The target was a diguanylate cyclase from Novimethylophilus kurashikiensis, possibly just one domain of it, and the binder was a nanobody.

Target sequence: MLQEDAANGRARELWAWDNSAMATIDIKQQHTLGREAAKQSAEKIAQKLKRELNADYRWQGETLKFDCPGAQGGIEVGEHEVRVAVDLSFLLRPMKGRIEREIHEYLAECLG

Starting nanobody: EVQLVESGGGLVQAGGSLRLSCVASGIDIKPSYMAWYRQPPGNERDWVATIFAKVTDYADSVKGRFTVSRDNAKNTLYLQMNSLEPEDTATYYCWDGFNNIWGQGTLVTVSS

The site on the target had a hydrophobic middle formed by the helical residues Leu53, Leu91, Leu92, Met95 and Ile99, beside a loop carrying Pro69 and Gly70. Around it lay polar residues, including Glu52, Asn54, Arg98 and Glu102.

Every structure and binding effect we will discuss was computed rather than measured. Numbering runs sequentially along each chain, without an antibody scheme, and each variant was compared with its parent, the best design up to that point.

## Variant 1: positions 31, 56 and 98

We begin with Pro31→Gln, Thr56→His and Phe98→Gln, one substitution in each binding loop, or CDR. The proline had touched target Leu53 and Asn54, the threonine's backbone had hydrogen-bonded to target Arg98, and the phenylalanine had covered target Pro69, Gly70, Leu91 and Leu92.

Computed binding fell sharply, and no reliable complex emerged. Polar glutamines may have suited those largely nonpolar contacts poorly, but no single substitution could be blamed.

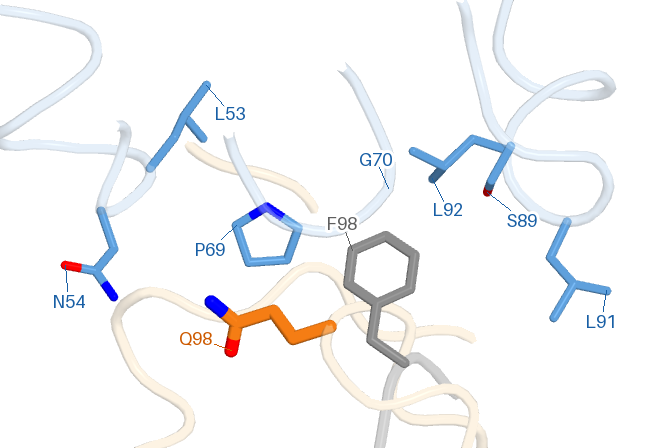
Phe98→Gln near target Pro69, Leu91 and Leu92, with the old side chain gray, the new one orange and target residues blue. These views use one predicted model apiece and draw its polar contacts as dashes; the description keeps to bonds found in a majority of the models.

## Variant 2: positions 30, 52 and 95

Next came Lys30→Arg, Phe52→Leu and Trp95→Val. The lysine had hydrogen-bonded to the backbone of target Arg51 and touched neighboring Glu52. The phenylalanine had sat against target Leu53, Leu92 and Ile99, and the tryptophan against target Leu91.

This variant ranked far lower and could not be placed with confidence. Shrinking two aromatic residues together plausibly removed too much hydrophobic surface.

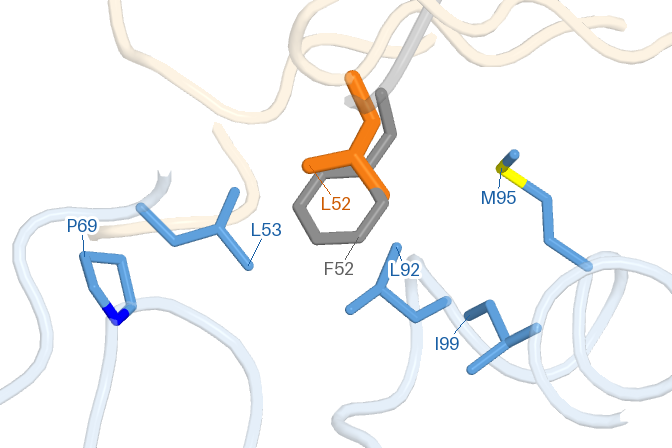
Phe52→Leu among target Leu53, Leu92 and Ile99.

## Variant 3: position 33

Tyr33→Leu changed a CDR1 residue that had rested on target Leu91 and Leu92.

The predicted effect was positive, and this became the parent. Leucine touched the same two residues, so the contacts alone did not explain the gain. Perhaps a smaller, wholly nonpolar side chain fitted the leucine pair more comfortably.

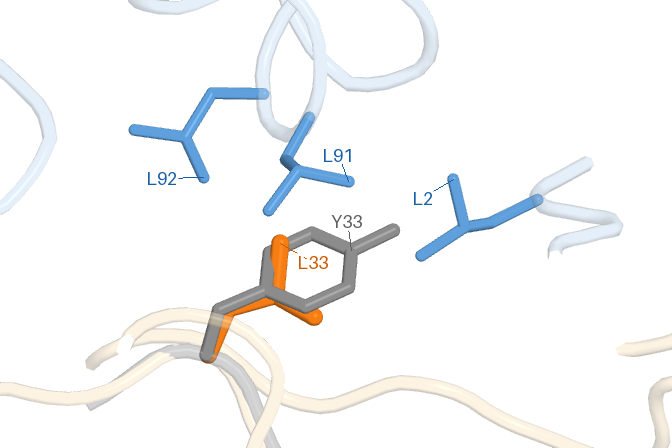
Tyr33→Leu beside target Leu91 and Leu92, with the old binder overlaid on the new pose.

## Variant 4: position 54

In CDR2, Lys54→Ser removed a positive charge that had sat close to another, target Lys48.

The substitution was predicted to be harmless, with no real gain, so the parent stayed. Serine only grazed target Glu102. The repulsion had probably cost little, since flexible lysines can turn away into water.

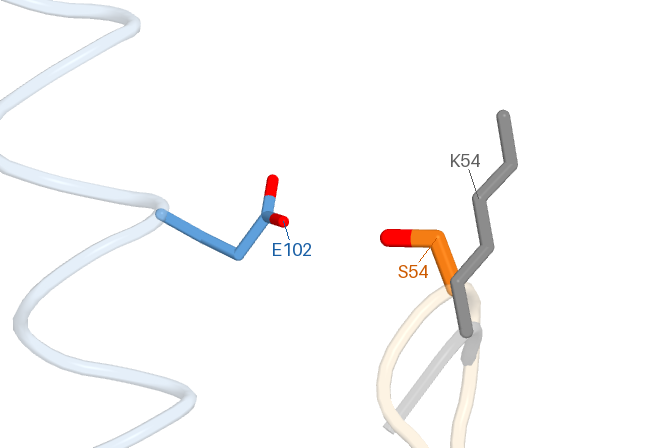
Lys54→Ser near target Glu102.

## Variant 5: position 28

Asp28→Trp put a large ring in CDR1, where aspartate had just brushed target Asn54.

Computed binding went down. The tryptophan found no steady partner, and although binder Asp57 gained packing against target Arg98, binder Lys30 lost its contacts with target Arg51 and Glu52. The added bulk may have unsettled the loop.

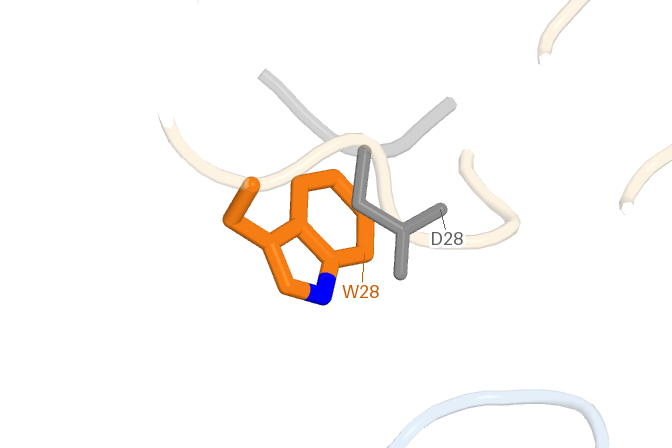
Asp28→Trp, with the old binder overlaid on the new pose and no target residue near enough to draw.

## Variant 6: position 33

Leu33→Ala shortened the side chain lying against target Leu91 and Leu92.

This nanobody was predicted to bind more weakly. Binder Phe52 picked up target Met95, but alanine reached only Leu91 of the pair and was probably too short to fill the space.

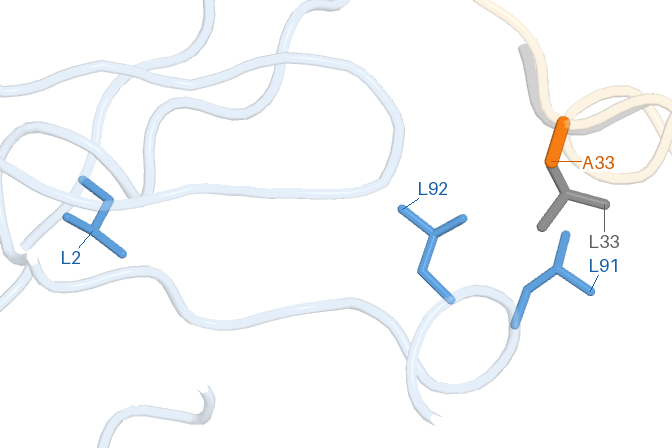
Leu33→Ala beside target Leu91 and Leu92.

## Variant 7: positions 33 and 54

Leu33→Phe enlarged the residue on that same leucine pair, while Lys54→Ser again removed the charge near target Lys48.

The combination ranked lower. Phenylalanine kept both leucines and added target Met95, and serine brushed target Glu102. Because the serine alone had been neutral, the ring was the likelier cause. Notice that leucine had now outranked tyrosine, alanine and phenylalanine, suggesting that shape mattered more here than touching extra residues.

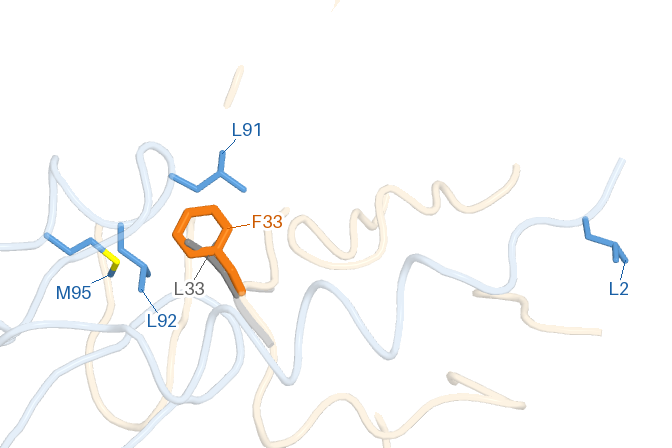
Leu33→Phe near target Leu91, Leu92 and Met95.

## Variant 8: positions 52 and 54

Phe52→Trp widened the ring facing target Leu53, Leu92 and Ile99, and it came with Lys54→Ser near target Lys48.

Computed binding went up, and both substitutions were carried forward. Tryptophan kept the old partners and reached target Ala71, while serine skimmed target Glu102. Nearby, binder Lys30 gained a hydrogen bond to target Asn54, binder Pro31 met target Pro69, and binder Ala53 met target Leu53. Given the serine's neutrality alone, tryptophan probably supplied the gain by filling the hydrophobic middle more completely.

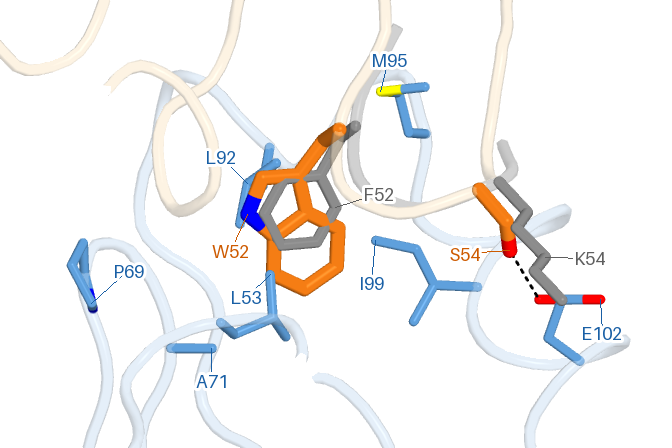
Phe52→Trp and Lys54→Ser with target Leu53, Ala71, Leu92, Ile99 and Glu102.

## Variant 9: position 98

In CDR3, Phe98→Val replaced the ring spanning target Pro69, Gly70, Leu91 and Leu92.

The predicted effect was strongly negative. Of those partners, valine kept only Pro69. Contacts shifted elsewhere too: binder Lys30 and Pro31 lost their recent gains, while binder Trp52 hydrogen-bonded to the backbone of target Pro69. Hydrophobicity alone was apparently insufficient, and bridging the target's loop and helix seemed to need the ring's reach.

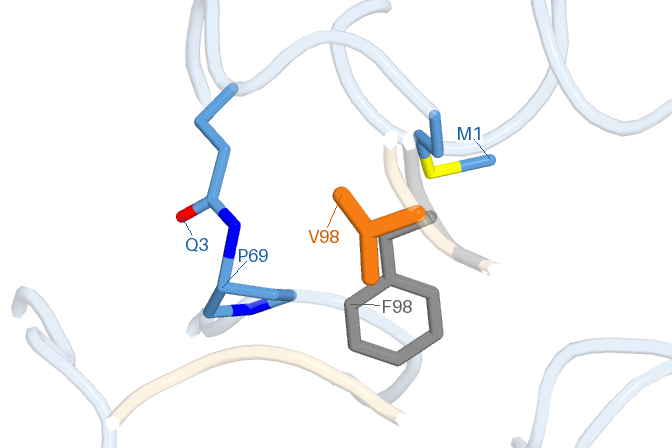
Phe98→Val near target Met1, Gln3 and Pro69, with the old binder overlaid on the new pose.

## Variant 10: positions 50, 55 and 97

Thr50→Arg, Val55→Ile and Gly97→Pro came together. The threonine had touched target Met95, the valine had lain along target Met95, Arg98, Ile99 and Glu102, and the glycine had scarcely reached target Leu91.

This design was predicted to bind more tightly and became the parent. Arginine covered target Pro94 and Met95, isoleucine kept valine's partners, and proline settled against target Leu91. Binder Trp52 also gained target Met95. Extra hydrocarbon, including arginine's long stem, may have tightened the packing, and proline may have stiffened CDR3, but their shares could not be separated.

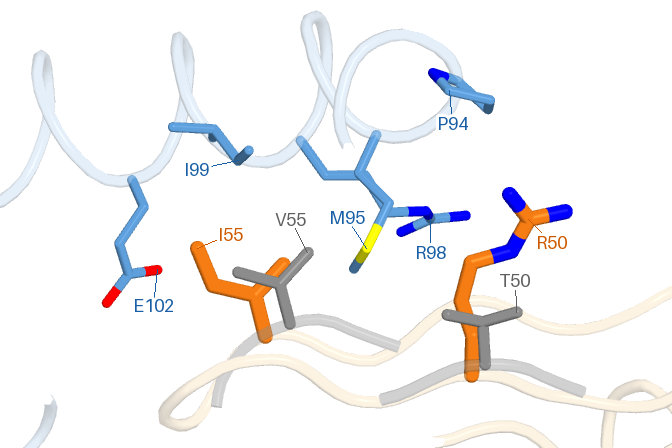
Val55→Ile and Thr50→Arg along target Pro94, Met95, Arg98, Ile99 and Glu102.

## Variant 11: positions 57 and 98

Here Asp57→Gly accompanied Phe98→Leu. The aspartate had leaned on target Arg98 and formed a salt bridge with it, while the phenylalanine had linked the target's Pro69 loop to Leu91 and Leu92.

The pair was predicted to be very harmful, leaving no trustworthy bound structure. Losing the charge pair, the ring or both could have been responsible.

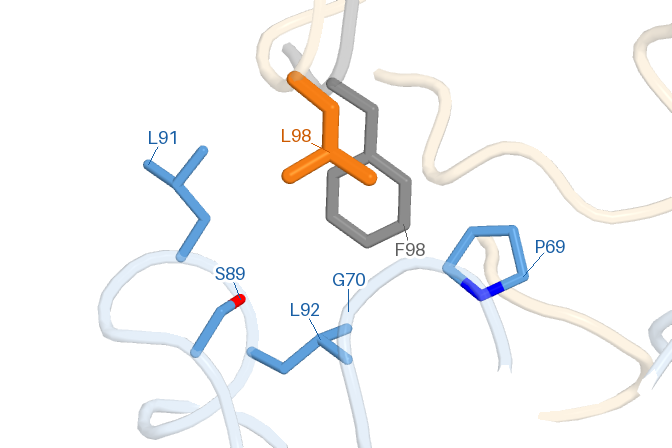
Phe98→Leu near target Pro69, Gly70, Leu91 and Leu92.

## Variant 12: positions 97 and 98

Pro97→Tyr and Phe98→Arg altered neighbors in CDR3. Both old residues had touched target Leu91, and the phenylalanine also target Pro69, Gly70 and Leu92.

Computed binding dropped steeply, and the nanobody's placement was uncertain. A charge on this nonpolar patch would likely be costly, though exchanging proline for tyrosine could also have reshaped the loop.

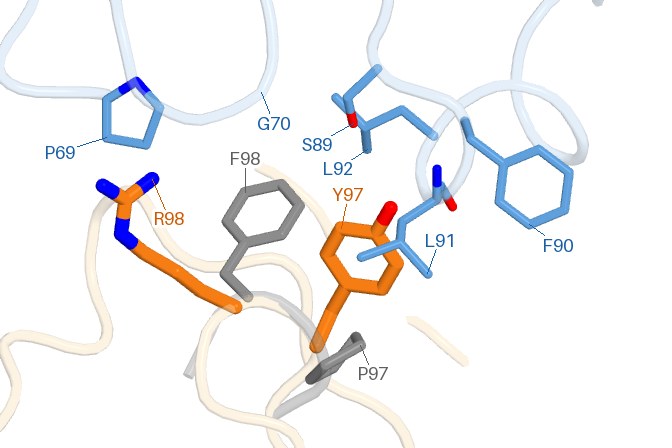
Phe98→Arg and Pro97→Tyr near target Pro69, Leu91 and Leu92, with the variant overlaid on the parent's pose.

## Variant 13: positions 52 and 56

Back in CDR2, Trp52→Leu was paired with Thr56→Phe. The tryptophan had contacted target Leu53, Ala71, Leu92, Met95 and Ile99, whereas the threonine had only skimmed target Met95 and Arg98.

The variant ranked far below its parent. Leucine missed target Ala71 and Ile99, and CDR1 lost its hydrogen bond to target Asn54 and its contact with target Pro69. The new phenylalanine made a backbone hydrogen bond to target Arg98. An underfilled center seemed the likeliest explanation, although neither substitution was tested alone.

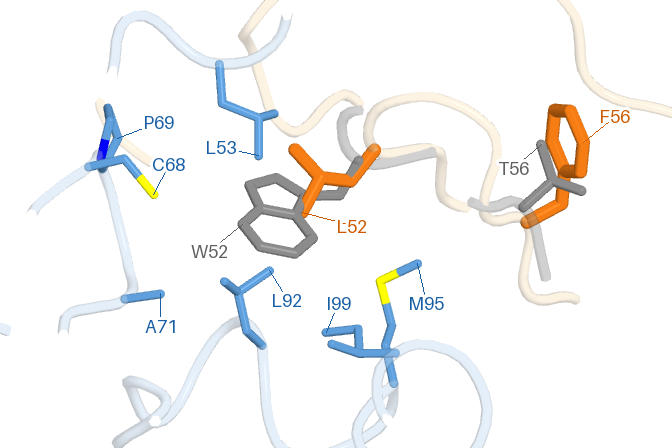
Trp52→Leu and Thr56→Phe with target Leu53, Ala71, Leu92, Met95 and Ile99.

## Variant 14: position 31

Pro31→Tyr exchanged a compact CDR1 residue that had nestled against target Leu53, Asn54 and Pro69.

The substitution was predicted to be harmful. Tyrosine traded target Pro69 for Glu52, and binder Lys30 lost its hydrogen bond to target Asn54. Proline's small, rigid ring may have helped position its neighbor.

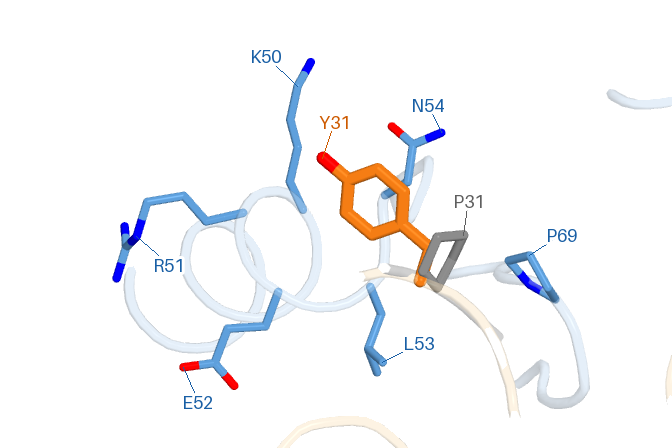
Pro31→Tyr near target Glu52, Leu53, Asn54 and Pro69.

## Variant 15: positions 30, 53 and 97

Now consider Lys30→Tyr, Ala53→Arg and Pro97→Gly. The lysine had hydrogen-bonded to target Arg51 and Asn54 and touched target Glu52. The alanine had met target Leu53, and the proline target Leu91.

Together they had a negative predicted effect. Arginine formed salt bridges with target Glu52 and Glu102, but tyrosine made neither of lysine's hydrogen bonds, and binder Trp52 lost target Ala71. Glycine hardly reached target Leu91, which binder Trp95 now contacted. Salt bridges at a watery rim often yield little, and these apparently did not offset the losses.

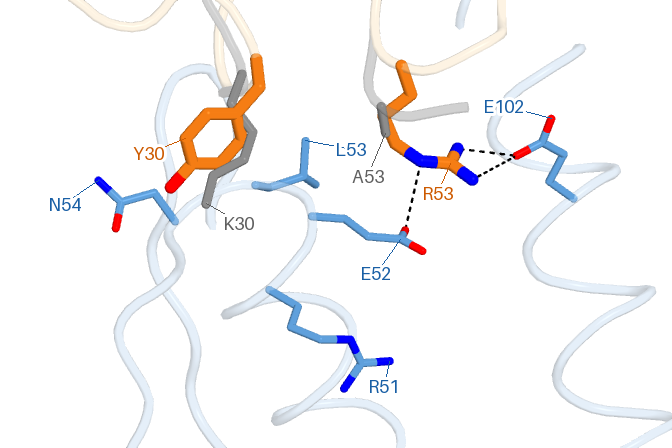
Lys30→Tyr and Ala53→Arg with target Arg51, Glu52, Leu53, Asn54 and Glu102.

## Variant 16: positions 31 and 55

Pro31→Ala and Ile55→Val trimmed two side chains. The proline had touched target Leu53, Asn54 and Pro69, and the isoleucine target Met95, Arg98, Ile99 and Glu102.

Weaker binding was predicted. Alanine kept proline's partners, while valine lost target Glu102. New hydrogen bonds joined binder Asp28 to target Asn54 and binder Ser54 to target Glu102, but a looser loop or thinner packing may have outweighed them.

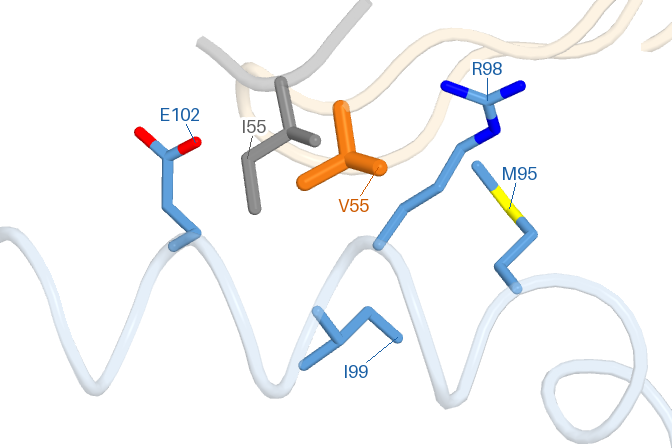
Ile55→Val along target Met95, Arg98, Ile99 and Glu102.

## What the predictions favored

The best design was variant 10, which ranked far higher than the start. It carried Tyr33→Leu, Thr50→Arg, Phe52→Trp, Lys54→Ser, Val55→Ile and Gly97→Pro.

Final nanobody: EVQLVESGGGLVQAGGSLRLSCVASGIDIKPSLMAWYRQPPGNERDWVARIWASITDYADSVKGRFTVSRDNAKNTLYLQMNSLEPEDTATYYCWDPFNNIWGQGTLVTVSS

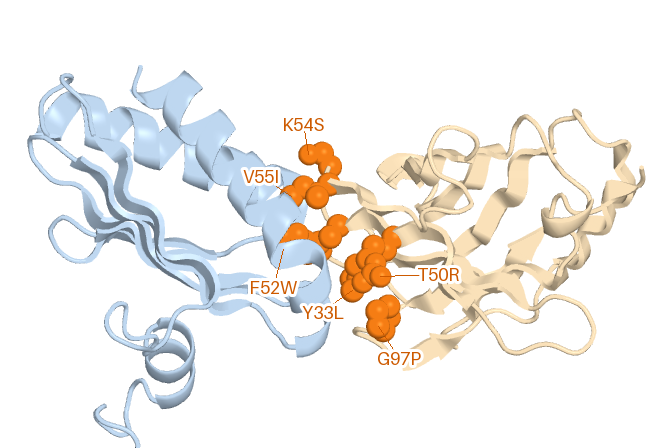
The final complex, with the target pale blue, the binder pale orange and side chains that differ from the start as orange spheres.

So what did this target want? The predictions favored two aromatic anchors on the binder: Trp52 in the hydrophobic middle, and Phe98 between the target's Pro69 loop and its Leu91 and Leu92. Against that leucine pair, binder position 33 did best with a medium aliphatic side chain.

Around this core, the favored binder kept Lys30 for hydrogen bonds, a compact Pro31, and Asp57 opposite target Arg98. Its Arg50, Ile55 and Pro97 helped as a group, while position 54 accepted lysine or serine.

The predictions argued against shrinking either anchor, putting a polar residue at binder position 98, or adding bulky rings at binder positions 28, 31 and 33, although some of that evidence came from combined substitutions. They also favored keeping close, well-shaped packing over trading it for new salt bridges or hydrogen bonds at the rim.